The target is a tetratricopeptide repeat protein from Clostridium: MLYKFSVTAKVLLEKTLNKSNINHLDDDIIFLLASSYEANGSKTKATENYDKYILNYNEGSYIQEAYYRAALLYKDININKGKEYANKIIINYPNSIYNNNYVKEIMKL

The starting design is an 85-residue minibinder: MIPATITVRRLDDDRLLFTATADSGETASATLTRDGRVRFNEPRTALVLRAAYAAILLLLRDGYEPRYDRDEDGRPIIVAEPAPD

The site is mostly helical. Its center is a hydrophobic patch of target Ile29, Ile30, Leu32 and Leu33, next to Ser36 and Tyr37, with acidic Asp26 and Asp28 at one end and Lys45 at the other. The binder covers it with a helix carrying Leu49, Tyr53, Ile56, Leu57 and Leu60, and with strands carrying Phe40, Pro66, Tyr68, Pro76 and Ile78. Binder Arg44, Arg70 and Glu65 form salt bridges at the rim.

All structures and effects on binding described here are computed predictions, not laboratory measurements. Each design is made from the best one so far, called the template, and is compared with it.

The first design combines R37I and Y68I, and it underperforms in silico. In the template, binder Arg37 has no steady contact with the target, while Tyr68 hydrogen-bonds to target Asp26 and lies against Ile29 and Ile30. Isoleucine cannot make that hydrogen bond, but the variant has no reliable placement on the target, so the cause remains open.

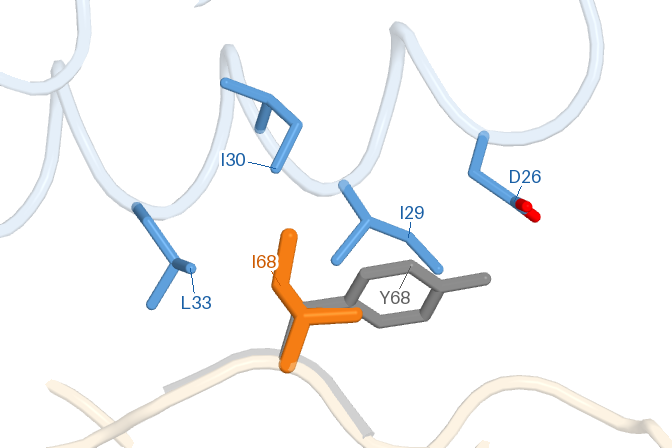
Y68I overlaid on the template pose, with the old side chain gray, the new one orange, and target Asp26, Ile29, Ile30 and Leu33 blue. In every panel, a dashed line is a polar contact in that particular model; the text follows the consensus of the predictions, so the two can differ.

With L49F and E65L, the modelled interaction gets much weaker. Binder Leu49 rests on target Asp28 in the template, and binder Glu65 pairs with target Lys45. The edits put a bulky ring at the first spot and remove the charge at the second. Either could explain why no convincing complex emerges.

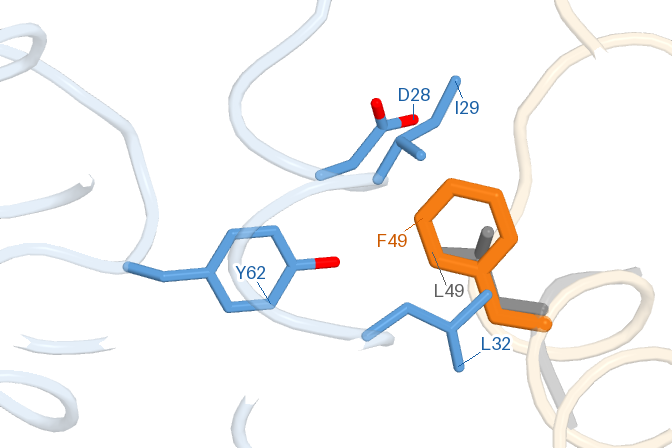
L49F overlaid on the template pose, beside target Asp28, Ile29, Leu32 and Tyr62.

E65T alone is expected to give a weaker binder. Threonine is polar, but it is short and uncharged and cannot replace the glutamate's salt bridge to target Lys45. The variant's position is uncertain, which suggests that this charge pair helps to anchor the binder.

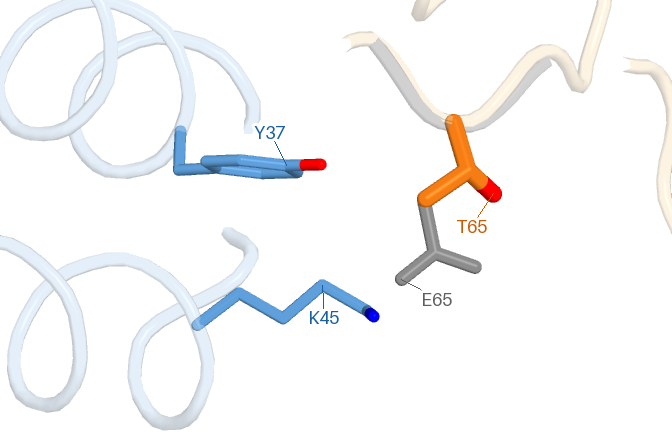
E65T on the binder, with target Tyr37 and Lys45.

Pairing L49I with Y68I underperforms by a wide margin in silico. The edits reshape the binder side chain against target Asp28 and remove the hydroxyl that reaches target Asp26. No dependable pose is available to show what the isoleucines do instead, and the starting design remains the template.

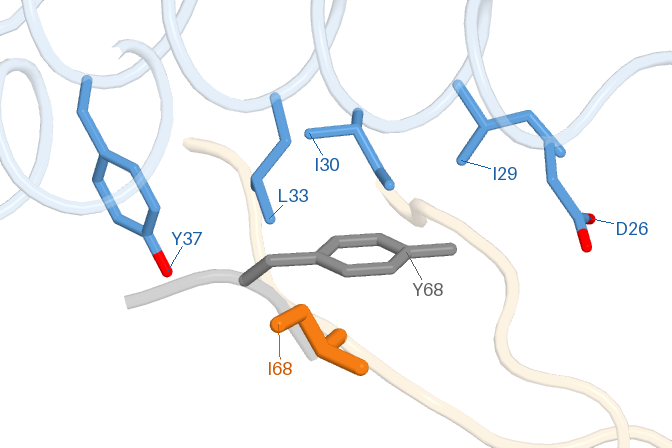
Y68I among target Asp26, Ile29, Ile30, Leu33 and Tyr37.

Pairing I56V with Y68I outperforms the template in silico, and both edits are carried forward. Binder Val56 touches target Leu32 and Ser36, as the isoleucine does, while Ile68 gives up target Asp26 but stays on Ile29 and Ile30. The binder shifts: its Leu49 reaches target Leu32, its Leu57 reaches target Ala39, and its Met1 backbone hydrogen-bonds to the target's Glu65. The backbone bond from binder Pro66 to target Tyr37 is lost. Trimming position 56 may let the helix settle differently, though this comparison alone cannot divide the credit.

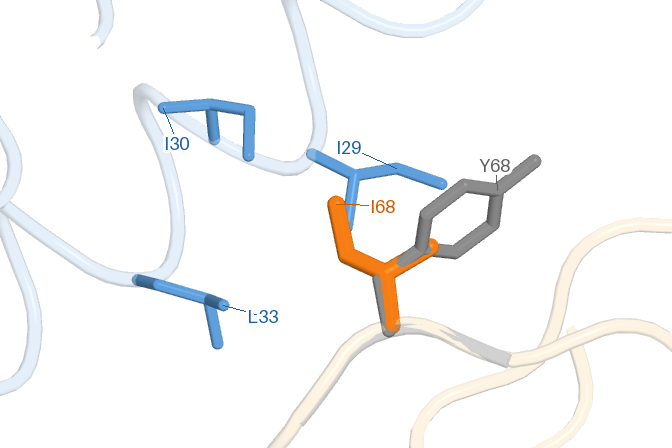
Y68I with target Ile29, Ile30 and Leu33, the previous binder overlaid on the new pose.

A design with L49Y and R70K is expected to be a much weaker binder. In the template, binder Leu49 sits among target Asp28, Leu32 and Tyr62, and Arg70 forms a salt bridge with target Asp26. Tyrosine may be too large for that space, and lysine keeps the charge but has less reach than arginine. With no trustworthy pose, these effects cannot be separated.

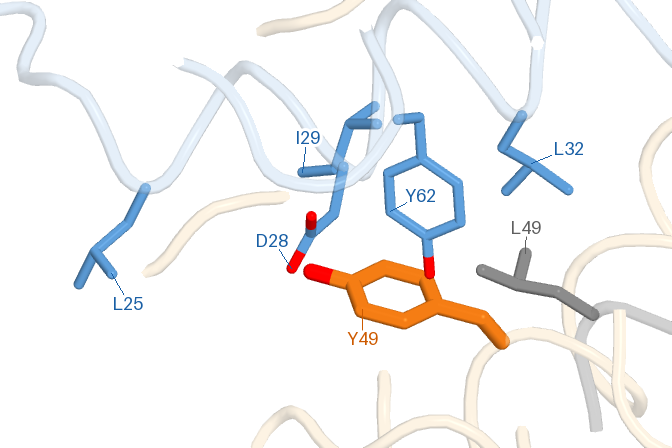
L49Y surrounded by target Leu25, Asp28, Ile29, Leu32 and Tyr62.

L49R by itself makes the modelled interaction much weaker. An arginine near target Asp28 might seem attractive, but the leucine it replaces also contacts target Leu32 and Tyr62, and the variant finds no well-defined seat. The likely lesson is that this position needs compact hydrophobic packing, even with an acid next door.

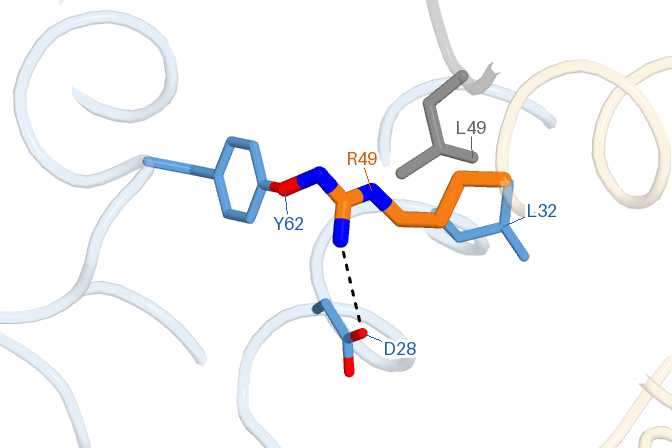
L49R next to target Asp28, Leu32 and Tyr62.

The I68V design underperforms in silico. Binder Ile68 spans target Ile29 and Ile30, whereas valine, one carbon smaller, keeps Ile29 but loses Ile30 as the pose moves. The extra reach of isoleucine appears useful for covering this side of the hydrophobic patch.

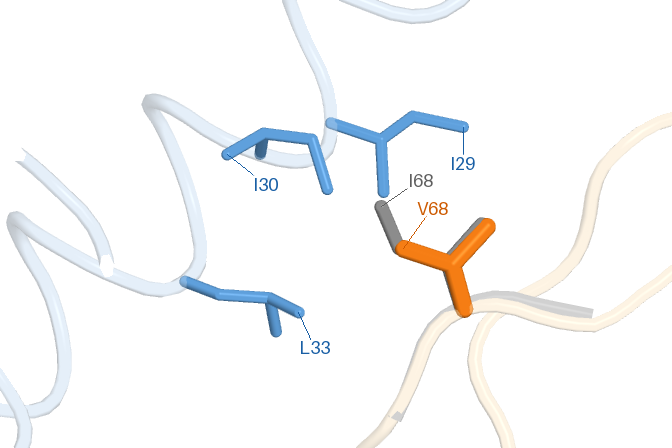
I68V with target Ile29, Ile30 and Leu33, the previous binder overlaid on the new pose.

With L49I alone, the modelled interaction gets stronger, and this design becomes the template. Binder Ile49 keeps target Asp28 and Leu32 and leaves Tyr62. As the pose adjusts, binder Leu57 trades target Ser36 for Asn40, Tyr53 comes off target Leu32, and Arg44 loses its salt bridge to target Asp26. The gain may therefore reflect better fit rather than broader contact.

This design also differs from the earlier L49I and Y68I pair only in having valine at position 56, yet fares far better in the predictions. In this background, then, I56V is decisive.

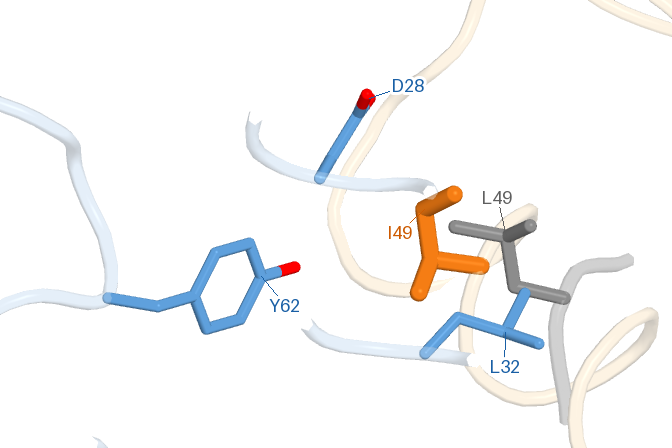
L49I next to target Asp28, Leu32 and Tyr62.

Together, A52M and Y53N are expected to make a far weaker binder. Binder Ala52 only grazes target Leu32 in the template, while Tyr53 lies over target Ser35 and Ser36. Methionine may crowd the interface and asparagine gives up the ring's broad surface, but the complex is too uncertain to assign blame.

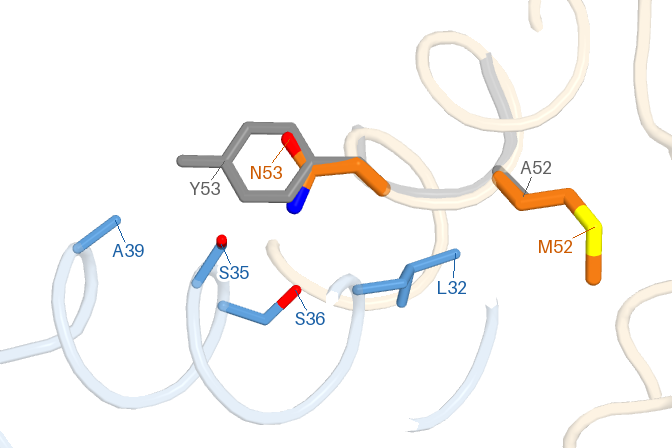
A52M and Y53N overlaid on the template pose, with target Leu32, Ser35, Ser36 and Ala39.

The design carrying F40Y and E72R underperforms heavily in silico. Binder Phe40 presses on target Ile29 in the template, and the loop residue Glu72 has no lasting target contact. Placing a hydroxyl against a hydrophobic surface could be costly, although the variant cannot be placed reliably and the charge reversal may also contribute.

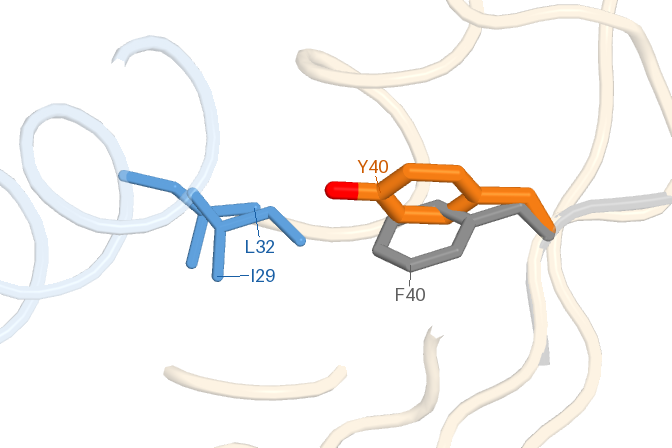
F40Y overlaid on the template pose, near target Ile29 and Leu32.

After I49V and G74N, the modelled interaction is much weaker. Binder Val49 still meets target Asp28 and Leu32, and Asn74 lacks the glycine's marginal contact with target Thr16. The shifted pose even restores the salt bridge from binder Arg44 to target Asp26. These contacts do not explain so large a drop; looser packing by valine or the loss of glycine's backbone freedom might.

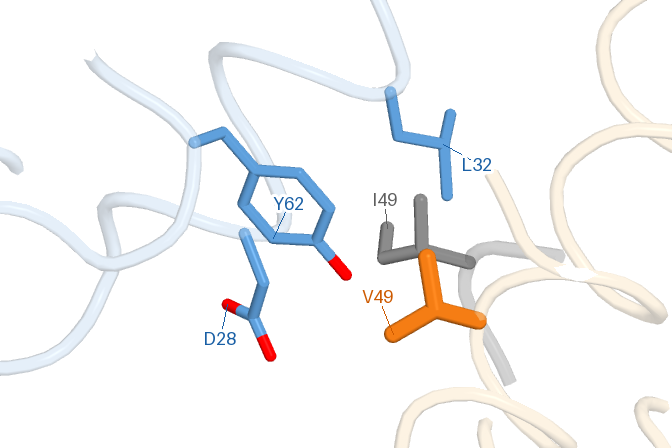
I49V next to target Asp28, Leu32 and Tyr62.

V56W is expected to yield a much weaker binder. The template's Val56 sits against target Leu32 and Ser36, in the middle of the interface. Tryptophan probably cannot fit there without pushing the helices apart, consistent with the lack of a settled pose.

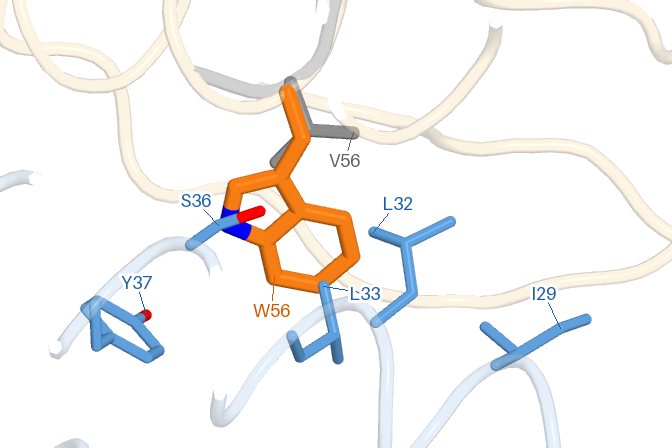
V56W overlaid on the template pose, facing target Ile29, Leu32, Leu33, Ser36 and Tyr37.

Reversing a charge with E65R greatly weakens the modelled interaction. In this template, binder Glu65 hydrogen-bonds to target Tyr37 as well as pairing with Lys45. Arginine would bring a positive charge toward that lysine, and no credible complex results. Taken with E65T, this points to a preference for an acid here.

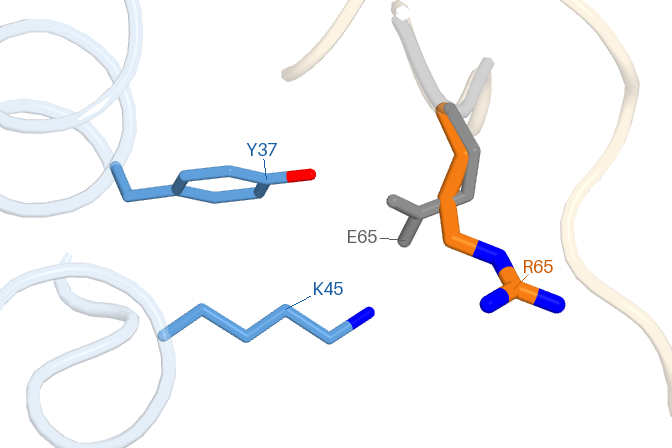
E65R overlaid on the template pose, with target Tyr37 and Lys45.

Combining V8A with I49Y underperforms severely in silico. Binder Val8 makes no consistent target contact, while Ile49 lies against target Asp28 and Leu32. The pose becomes uncertain, as in the other designs with a ring at position 49. Crowding is a plausible common cause, but each ring comes with a second edit, and V8A could disturb the binder's own fold.

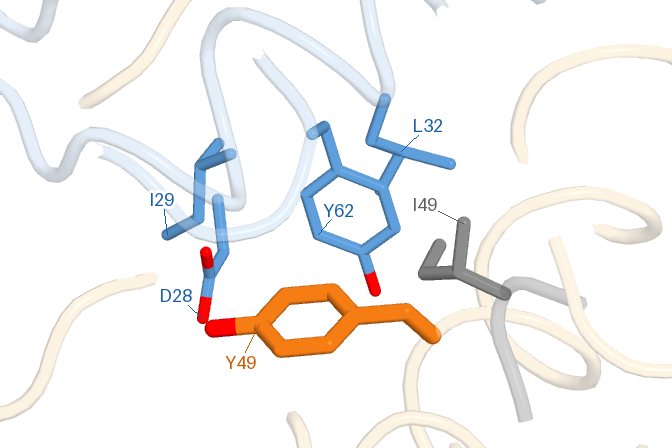
I49Y among target Asp28, Ile29, Leu32 and Tyr62.

The V56G design is expected to be a far weaker binder. Glycine removes the side chain that meets target Leu32 and Ser36, and it also tends to destabilize helices. The binder no longer has a clear placement. Position 56 can apparently be too small as well as too large.

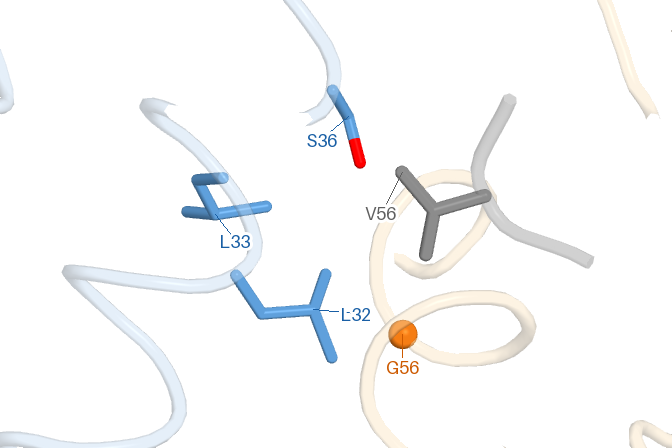
V56G overlaid on the template pose, facing target Leu32, Leu33 and Ser36.

With V56A and L60K, the modelled interaction weakens sharply. In the template, binder Val56 covers target Leu32 and Ser36, and Leu60 continues the packing across target Ser36, Tyr37 and Asn40. Alanine may leave a gap, while lysine brings a like charge toward target Lys45. No reliable pose shows which matters more.

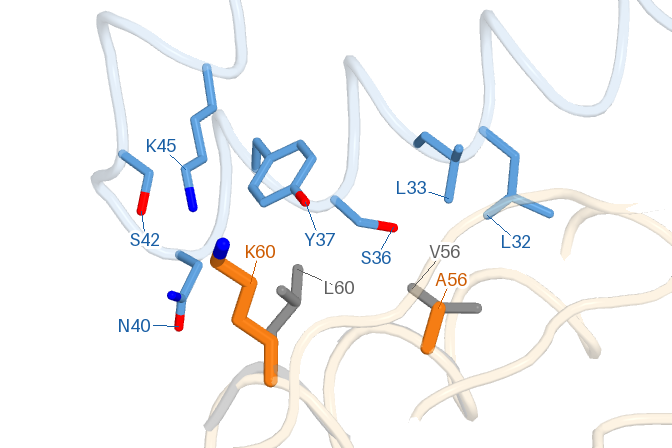
V56A and L60K overlaid on the template pose, with target Leu32, Ser36, Tyr37, Asn40 and Lys45.

The design with R37I and R75E outperforms the template in silico, and both edits are kept. Neither binder position has a steady target contact before or after. The pose shifts and binder Met1 comes off target Leu32, which does not explain the gain. A more negative net charge or a change within the binder's sheet could be responsible, and neither edit can be credited alone.

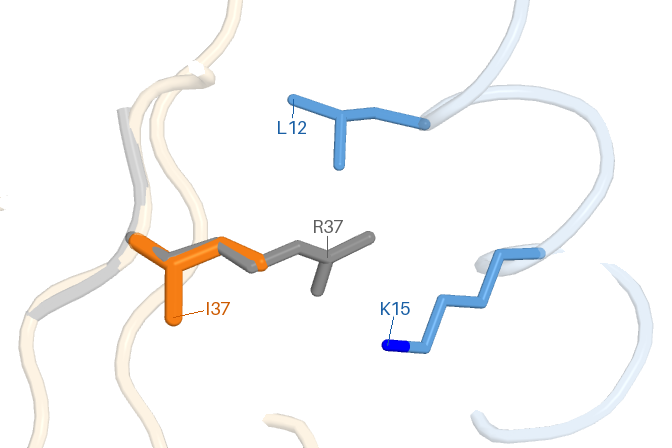
R37I with target Leu12 and Lys15, the previous binder overlaid on the new pose.

That design is the best overall, carrying R37I, L49I, I56V, Y68I and R75E. Its interface is predicted with confidence, and it is expected to be a much stronger binder than the starting design: MIPATITVRRLDDDRLLFTATADSGETASATLTRDGIVRFNEPRTALVIRAAYAAVLLLLRDGYEPRIDRDEDGEPIIVAEPAPD

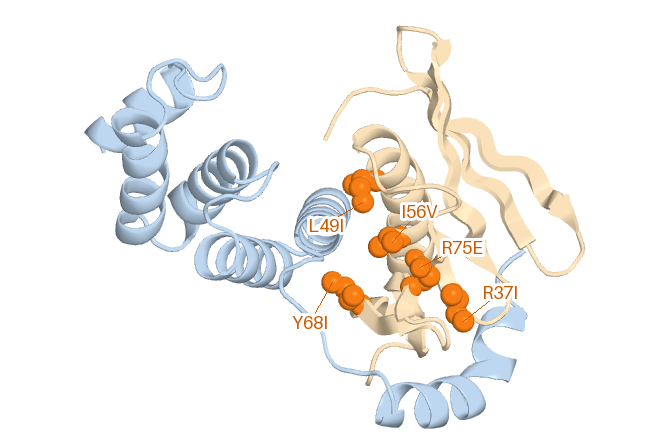
The whole final complex, with the target pale blue, the binder pale orange and the side chains that differ from the start as orange spheres.

For this target, the predictions favor closely sized aliphatic side chains over the hydrophobic patch. Binder position 56, against target Leu32 and Ser36, does best with valine. Position 49, against target Asp28 and Leu32, prefers isoleucine to leucine once Val56 is present. Position 68 does better with isoleucine than with valine, probably because it reaches target Ile30. Around them, binder Phe40, Pro66, Pro76 and Ile78 cover the rest of the patch, while Tyr53, Leu57 and Leu60 follow the target helix from Ser35 to Asn40. These are reasonable to retain, though none is tested on its own.

At the rim, the predictions favor complementary charge, most clearly a glutamate at binder position 65 facing target Lys45 and Tyr37. The best design also keeps Arg44 against target Asp26 and Asp28, and Arg70 against Asp26. The edits to avoid are tryptophan or glycine at 56, arginine at 49, and removal or reversal of the charge at 65. Aromatic rings at 49 and lysine at 60 also look unfavorable, on the less direct evidence of paired edits. Because a single methyl group can change how neighboring edits fare in the model, a conservative edit that underperforms on one template is worth revisiting on another.